The binder covered a surface of the Myroides PrcB C-terminal protein made mostly of loops, together with a short stretch of strand. This surface offered exposed backbone, aromatic and aliphatic side chains, and charges of both signs. All structures and binding outcomes described here were computed, and none came from an assay.

Target sequence: MKKRIILFSLILSSLLIGCDTTKKKSDKQIEETGIEALETETDISYIKANRYFVNNTLENKQVEYLKLTCQKDFDKYFGPSPVMGKNGEPTKIDFKKSFVLAIVGQVTDKETTFEVTSLKEKQNTIELKYRIKQDVVSRDYAIHPFEMIVVDNIYDKDIHFKIED

Starting minibinder, 82 residues: MSVYAKLLKAEKKGNKLYLELDINGEKKKAIASKVSEKSNEYKGELPFYDQGDLHLLLINYKELEDGKADVEFEVIPVRPKQ

Structure prediction before any mutation:
Amino acid sequence: MKKRIILFSLILSSLLIGCDTTKKKSDKQIEETGIEALETETDISYIKANRYFVNNTLENKQVEYLKLTCQKDFDKYFGPSPVMGKNGEPTKIDFKKSFVLAIVGQVTDKETTFEVTSLKEKQNTIELKYRIKQDVVSRDYAIHPFEMIVVDNIYDKDIHFKIED
Amino acid sequence: MSVYAKLLKAEKKGNKLYLELDINGEKKKAIASKVSEKSNEYKGELPFYDQGDLHLLLINYKELEDGKADVEFEVIPVRPKQ
Repeated sequence: MKKRIILFSLILSSLLIGCDTTKKKSDKQIEETGIEALETETDISYIKANRYFVNNTLENKQVEYLKLTCQKDFDKYFGPSPVMGKNGEPTKIDFKKSFVLAIVGQVTDKETTFEVTSLKEKQNTIELKYRIKQDVVSRDYAIHPFEMIVVDNIYDKDIHFKIED
Repeated sequence: MSVYAKLLKAEKKGNKLYLELDINGEKKKAIASKVSEKSNEYKGELPFYDQGDLHLLLINYKELEDGKADVEFEVIPVRPKQ
């Protein structure tokens, strides 16, 4: 019998015994399975950070995943790029209360965007899923594409980055 | 670096917006495309020079329910091709 019990819950409410297996009817004993890890997944709120750029000193030969918990570490990778006018200030990041998760692509002459599609808390980890969109047309110039989000410090755990197709 | 950017005009033609912008006092034209068929967002890019260096202006134009628009700009440096 294949065990395909996937439980998604905001709150672990109870132990459920049984599955689509051949468990019997009214006379059968409710038997706790050996599956102790009922994974609860909850969505984590985050803010997309805008008006930053990747420092020209960064030369990554592959996509890099970053968790940045202080201004000093953040400044190694990113600089502010304010625009004068409406809403032109870089997203304010308070590292006393929050941290940054970032995806840094390679320098490319093609339009490239990273989209965070979910951020979820699991028992001992957090998981960031993202999607890449890249144009096939080459430009006469290149850019250093990236994406970053700001997350509350209460979620500062081991982070897993996963690309979605 | 401080870059001034302001939307002067926008003309919608199908899934495209034809934009006139003021970039550091210079009038520029750009095209933004609808993110998807049902999206209320258009995105565009415009290379421009500031103090002799090439930069890329990122344009996000969002249609609002009242027929107005919310436009935002970002600027990133251009890199040499590899």

The binder's sixth strand ran past target Arg51, Ser81 and Val83, and the loop after it reached target Phe53, Asn56, Asp109 and residues 139 to 143. Its N-terminus lay against target Met84. Every swap below was in the binder, and each mutant was built from, and compared with, the running best.

## Mutant 1: position 79

Swapping Arg79 to Tyr raised predicted affinity. In this loop, arginine had touched target Asn56, Val107, Ala142 and Ile143 and hydrogen-bonded to the Val54 backbone. Tyrosine gave up Val54 and Val107 but kept the rest, including a backbone hydrogen bond with Ala142, while binder Leu54 gained contact with target Tyr141. A neutral ring may suit this largely uncharged patch better than a flexible cation. The mutant became the running best.

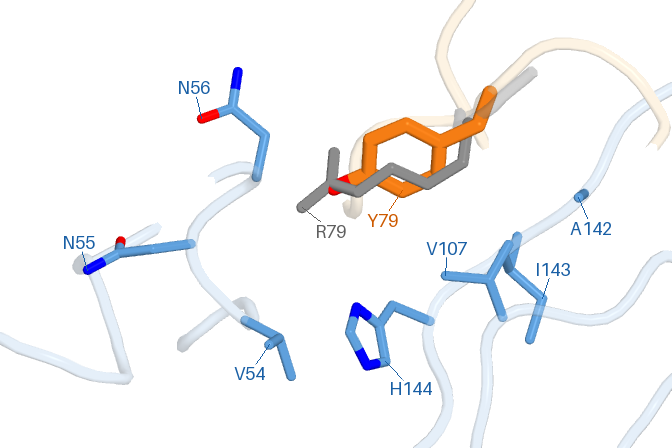
Arg79 to Tyr near target Asn56, Ala142 and Ile143, with the old side chain gray, the new one orange and target residues blue. Dashes in these pictures mark polar contacts in a single prediction; the text goes by what most predictions agree on, which may be fewer bonds.

## Mutant 2: positions 35 and 74

Val35 to Glu with Glu74 to Asp was favored by the calculation. Loop residue 35, previously without a lasting contact, hydrogen-bonded through its backbone to target Lys133. On strand 6, Asp74 gave up target Asn50, kept the contacts with Arg51 and added a salt bridge to it. The shorter acid may meet that arginine more neatly, though neither swap was tested alone. Both were carried forward.

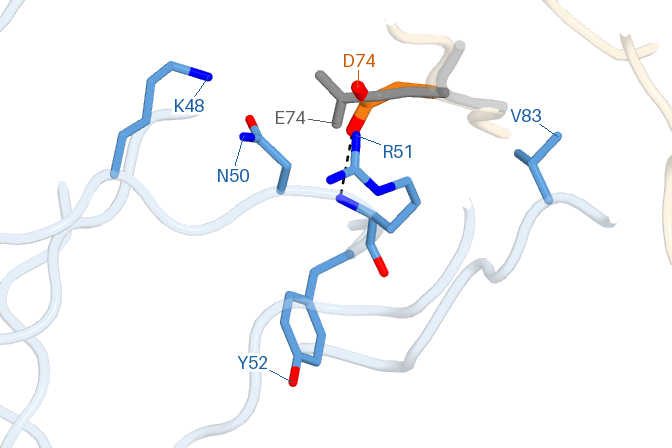
Glu74 to Asp beside target Asn50 and Arg51.

## Mutant 3: positions 3, 47 and 79

With Val3 to Ile, Pro47 to Tyr and Tyr79 to Phe, predicted affinity was far lower. No reliable binding arrangement emerged. The original residues had engaged target Met84, Tyr141 and the Ala142 patch, respectively. Added bulk at 3 or 47, or the missing hydroxyl at 79, could have been responsible. The swaps were discarded.

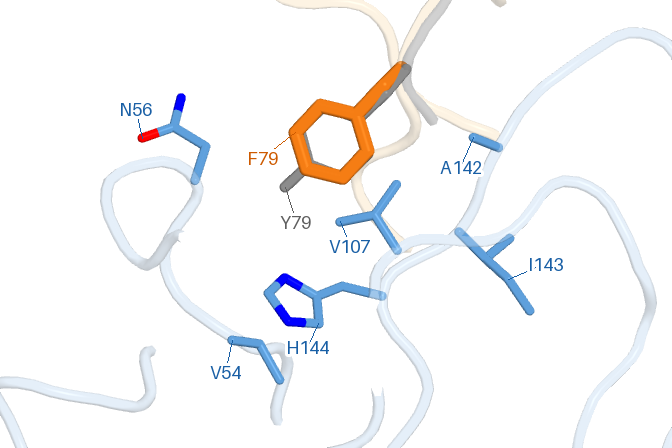
Tyr79 to Phe near target Asn56, Ala142 and Ile143.

## Mutant 4: positions 60 and 74

Asn60 to Asp with Asp74 to Glu was strongly disfavored by the calculation and was dropped. The binder could not be placed with confidence. Asn60, on strand 5, had made no stable target contact, whereas Asp74 had paired with target Arg51. Earlier designs had docked with Glu74, so the longer acid alone was an incomplete explanation.

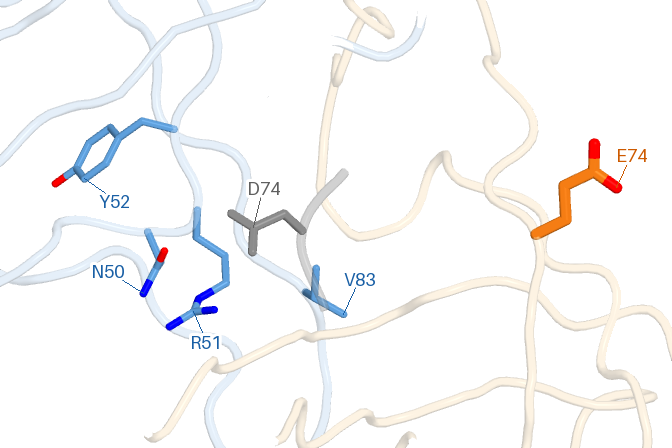
Asp74 to Glu near target Arg51, with the mutant laid onto the earlier design's pose.

## Mutant 5: positions 2, 5 and 35

Combining Ser2 to Thr, Ala5 to Arg and Glu35 to Arg lowered predicted affinity. Thr2 still touched target Met84. On strand 1, Arg5 replaced a backbone-to-backbone bond with Met84 by side-chain bonds to the Met84 and Lys86 backbones, and Arg35 added a salt bridge to target Glu115. However, binder Phe73 lost target Val83 and binder Lys81 lost its bond to target Arg139, which may have outweighed the gains. The running best stood.

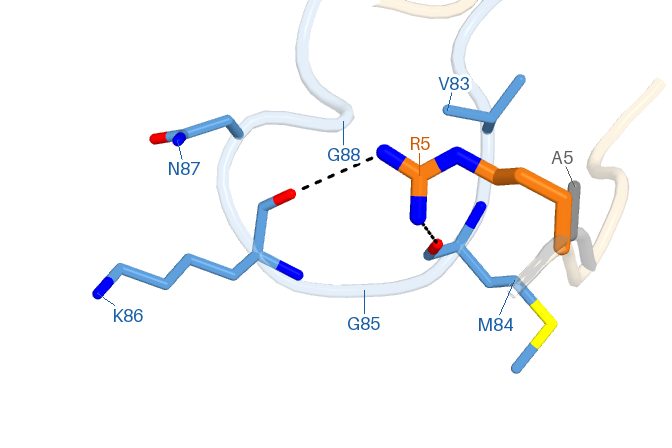
Ala5 to Arg beside target Val83, Met84 and Lys86.

## Mutant 6: positions 72 and 79

Glu72 to Pro with Tyr79 to Ile gave much lower predicted affinity and was not kept. Pro72 only grazed target Arg51, where glutamate had formed a salt bridge, and binder Asp74 also lost packing there. Proline lacks a backbone NH and may have distorted strand 6. Ile79 retained target Ala142 but exchanged Asn56 and Ile143 for Val107.

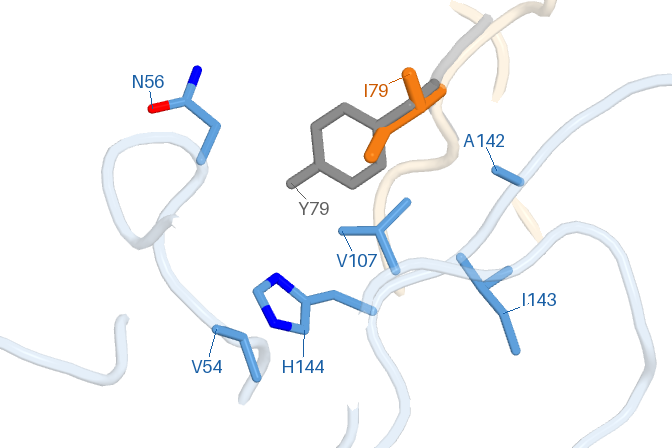
Tyr79 to Ile among target Asn56, Val107, Ala142 and Ile143.

## Mutant 7: positions 4 and 70

Tyr4 to Phe with Asp70 to Glu was disfavored by the calculation. The ring at loop position 4 still rested on target Met84 but no longer reached Gly85, and strand residue 70 lost a marginal contact with target Asn87. These small losses did not clearly explain the outcome. Neither swap was retained.

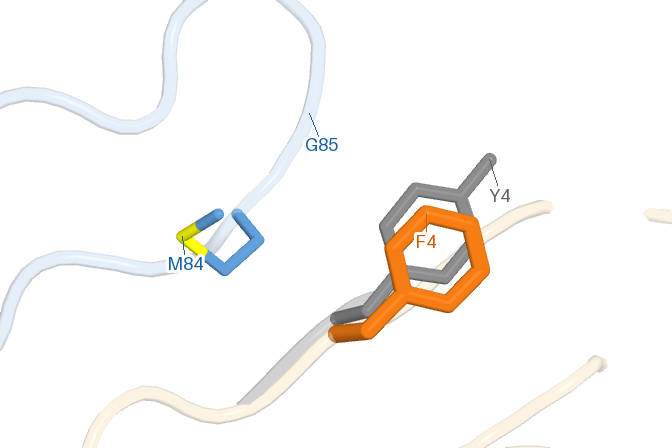
Tyr4 to Phe beside target Met84 and Gly85.

## Mutant 8: positions 3, 5 and 72

After Val3 to Phe, Ala5 to Phe and Glu72 to Gln, predicted affinity was lower. The new rings reached target Pro82 and Val83, but residue 5 lost its backbone bond with Met84. Gln72 hydrogen-bonded to target Arg51 in place of a salt bridge. Binder Asp74 lost its own salt bridge too, and Phe73 left target Val83. New contacts apparently did not make up for the lost pairings, and the mutant was set aside.

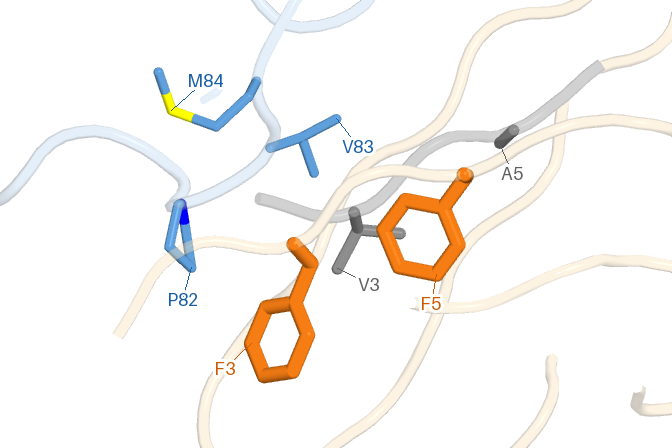
Val3 to Phe and Ala5 to Phe against target Pro82, Val83 and Met84.

## Mutant 9: positions 74 and 77

The calculation strongly disfavored Asp74 to Ala with Pro77 to Leu. Alanine could make neither the salt bridge nor the side-chain hydrogen bond to target Arg51. Leu77 still met target Phe53, but binder Phe73 and Ile76 lost target Val83 and Ile143, respectively, suggesting that the strand had loosened. The running best was unchanged.

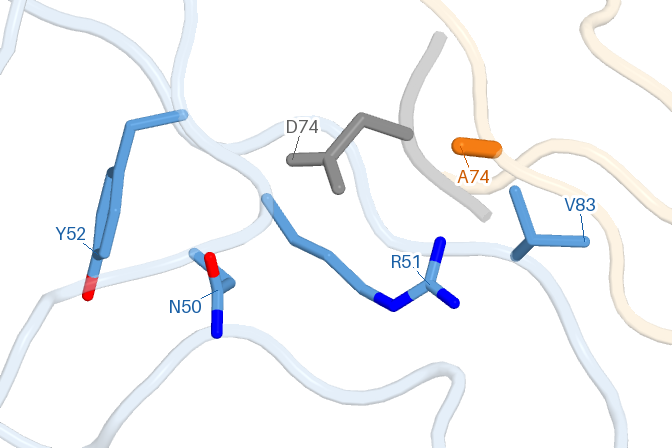
Asp74 to Ala near target Arg51 and Val83.

## Mutant 10: position 73

Phe73 to Ala sharply lowered predicted affinity and was rejected. No dependable complex was obtained. Phenylalanine had covered target Val83 while its backbone bonded to Arg51. Alanine could in principle keep that bond, so the ring probably mattered, either as a hydrophobic contact or as support for strand 6.

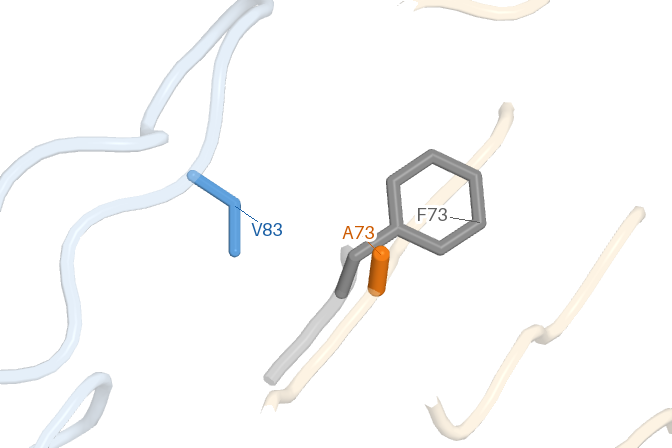
Phe73 to Ala opposite target Val83.

## Mutant 11: positions 3 and 81

Val3 to Met with Lys81 to Tyr was disfavored by the calculation. Met3 kept the backbone bond with target Met84 and added Val83. Near the C-terminus, Tyr81 touched target Asp109, Tyr141 and Ala142 but lacked lysine's Asp109 salt bridge, Asp140 contact and bond to the Arg139 backbone. This acidic spot probably suits a cation. Both swaps were dropped.

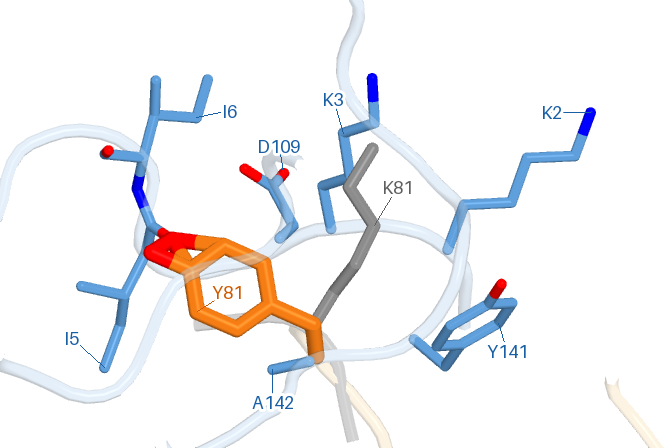
Lys81 to Tyr near target Asp109, Tyr141 and Ala142.

## Mutant 12: position 77

Predicted affinity fell steeply with Pro77 to Ala. The calculation found no convincing placement for the binder. Proline had lain against target Phe53, just after strand 6. Its ring both packs well with aromatics and restricts the backbone, and the restriction may matter, since Leu77 had kept that contact in another poorly ranked mutant. Proline stayed.

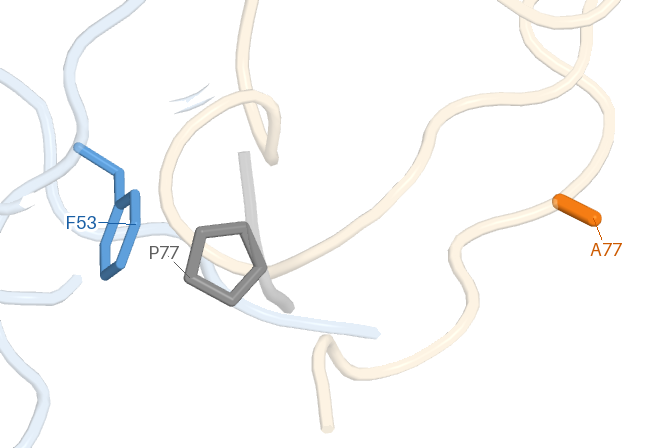
Pro77 to Ala beside target Phe53, with the mutant laid onto the earlier design's pose.

## Mutant 13: positions 6, 45 and 58

With Lys6 to Glu, Glu45 to Asp and Leu58 to Lys, predicted affinity was higher. Strand residues 6 and 58 had no persistent target contact before or after. On strand 4, Asp45 kept the salt bridge to target Arg139 and stopped pressing against Glu111, although the like charges remained close. Repulsion may have eased, but no swap could be credited individually. This mutant became the running best.

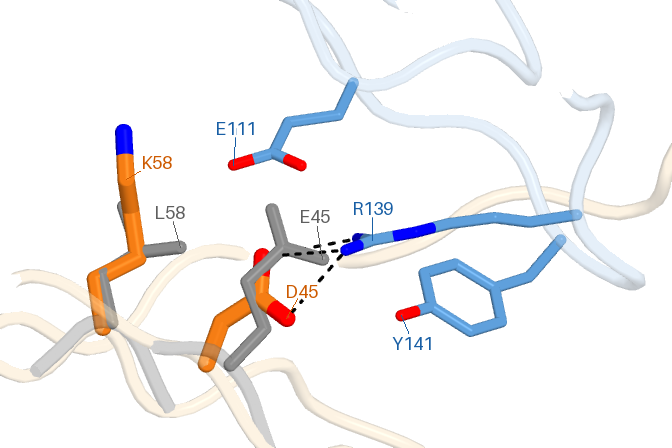
Glu45 to Asp and Leu58 to Lys, shown with target Glu111, Arg139 and Tyr141.

## Mutant 14: position 79

Tyr79 to Arg was disfavored by the calculation. Arginine hydrogen-bonded to target His144 and the Asn55 backbone and reached Val107, but it lost Ile143. As in mutant 1, tyrosine was preferred despite fewer polar bonds, perhaps because a charged group is costly to shield from water here. Tyrosine was retained.

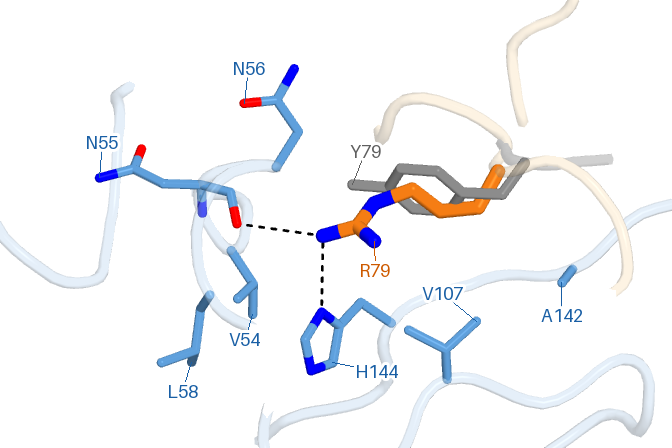
Tyr79 to Arg near target Asn55, Val107, Ala142 and His144.

## Mutant 15: position 41

Swapping Glu41 to Phe lowered predicted affinity. Neither residue at this strand 4 position held a steady contact with the target, so the interface offered no explanation. The swap was not adopted.

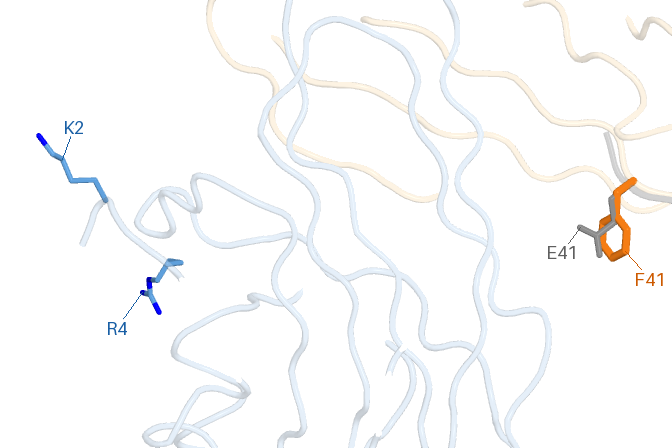
Glu41 to Phe, shown with target Lys2 and Arg4.

## The resulting design

Mutant 13 was the overall best, with a confidently modelled interface and far higher predicted affinity than the start. It carried Glu6, Glu35, Asp45, Lys58, Asp74 and Tyr79.

Final sequence: MSVYAELLKAEKKGNKLYLELDINGEKKKAIASKESEKSNEYKGDLPFYDQGDLHLLKINYKELEDGKADVEFDVIPVYPKQ

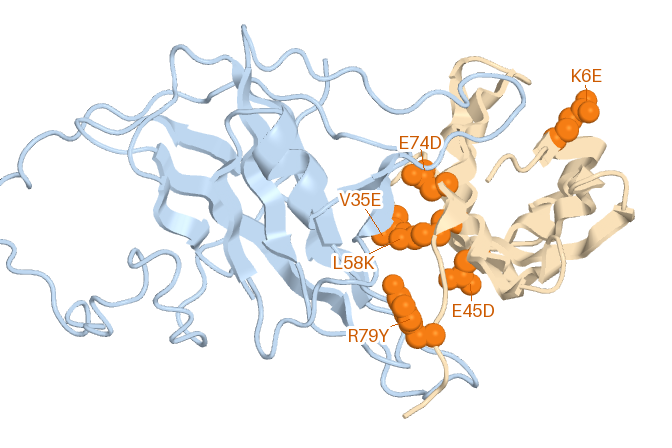
The final complex, with the target pale blue, the binder pale orange and side chains that differ from the start as orange spheres.

## What the predictions favor

The predictions favored an interface carried by binder strand 6 and the following loop. Single swaps gave the firmest evidence: a large hydrophobic ring at Phe73 over target Val83, a rigid Pro77 against target Phe53, and tyrosine rather than arginine at 79 beside target Asn56, Ala142 and Ile143.

Combined swaps suggested, less certainly, acids at binder 72 and 74 for target Arg51, a short acid at 45 for target Arg139, and lysine at 81 for target Asp109. The best design also kept small residues at 3 and 5, with backbone bonds to target Met84.

The calculations argued against trimming binder Phe73 or Pro77 to alanine and against phenylalanine at 41. More tentatively, they argued against neutralizing the salt-bridging residues, putting proline within strand 6 or adding bulk near the N-terminus. Additional contacts did not by themselves raise predicted affinity.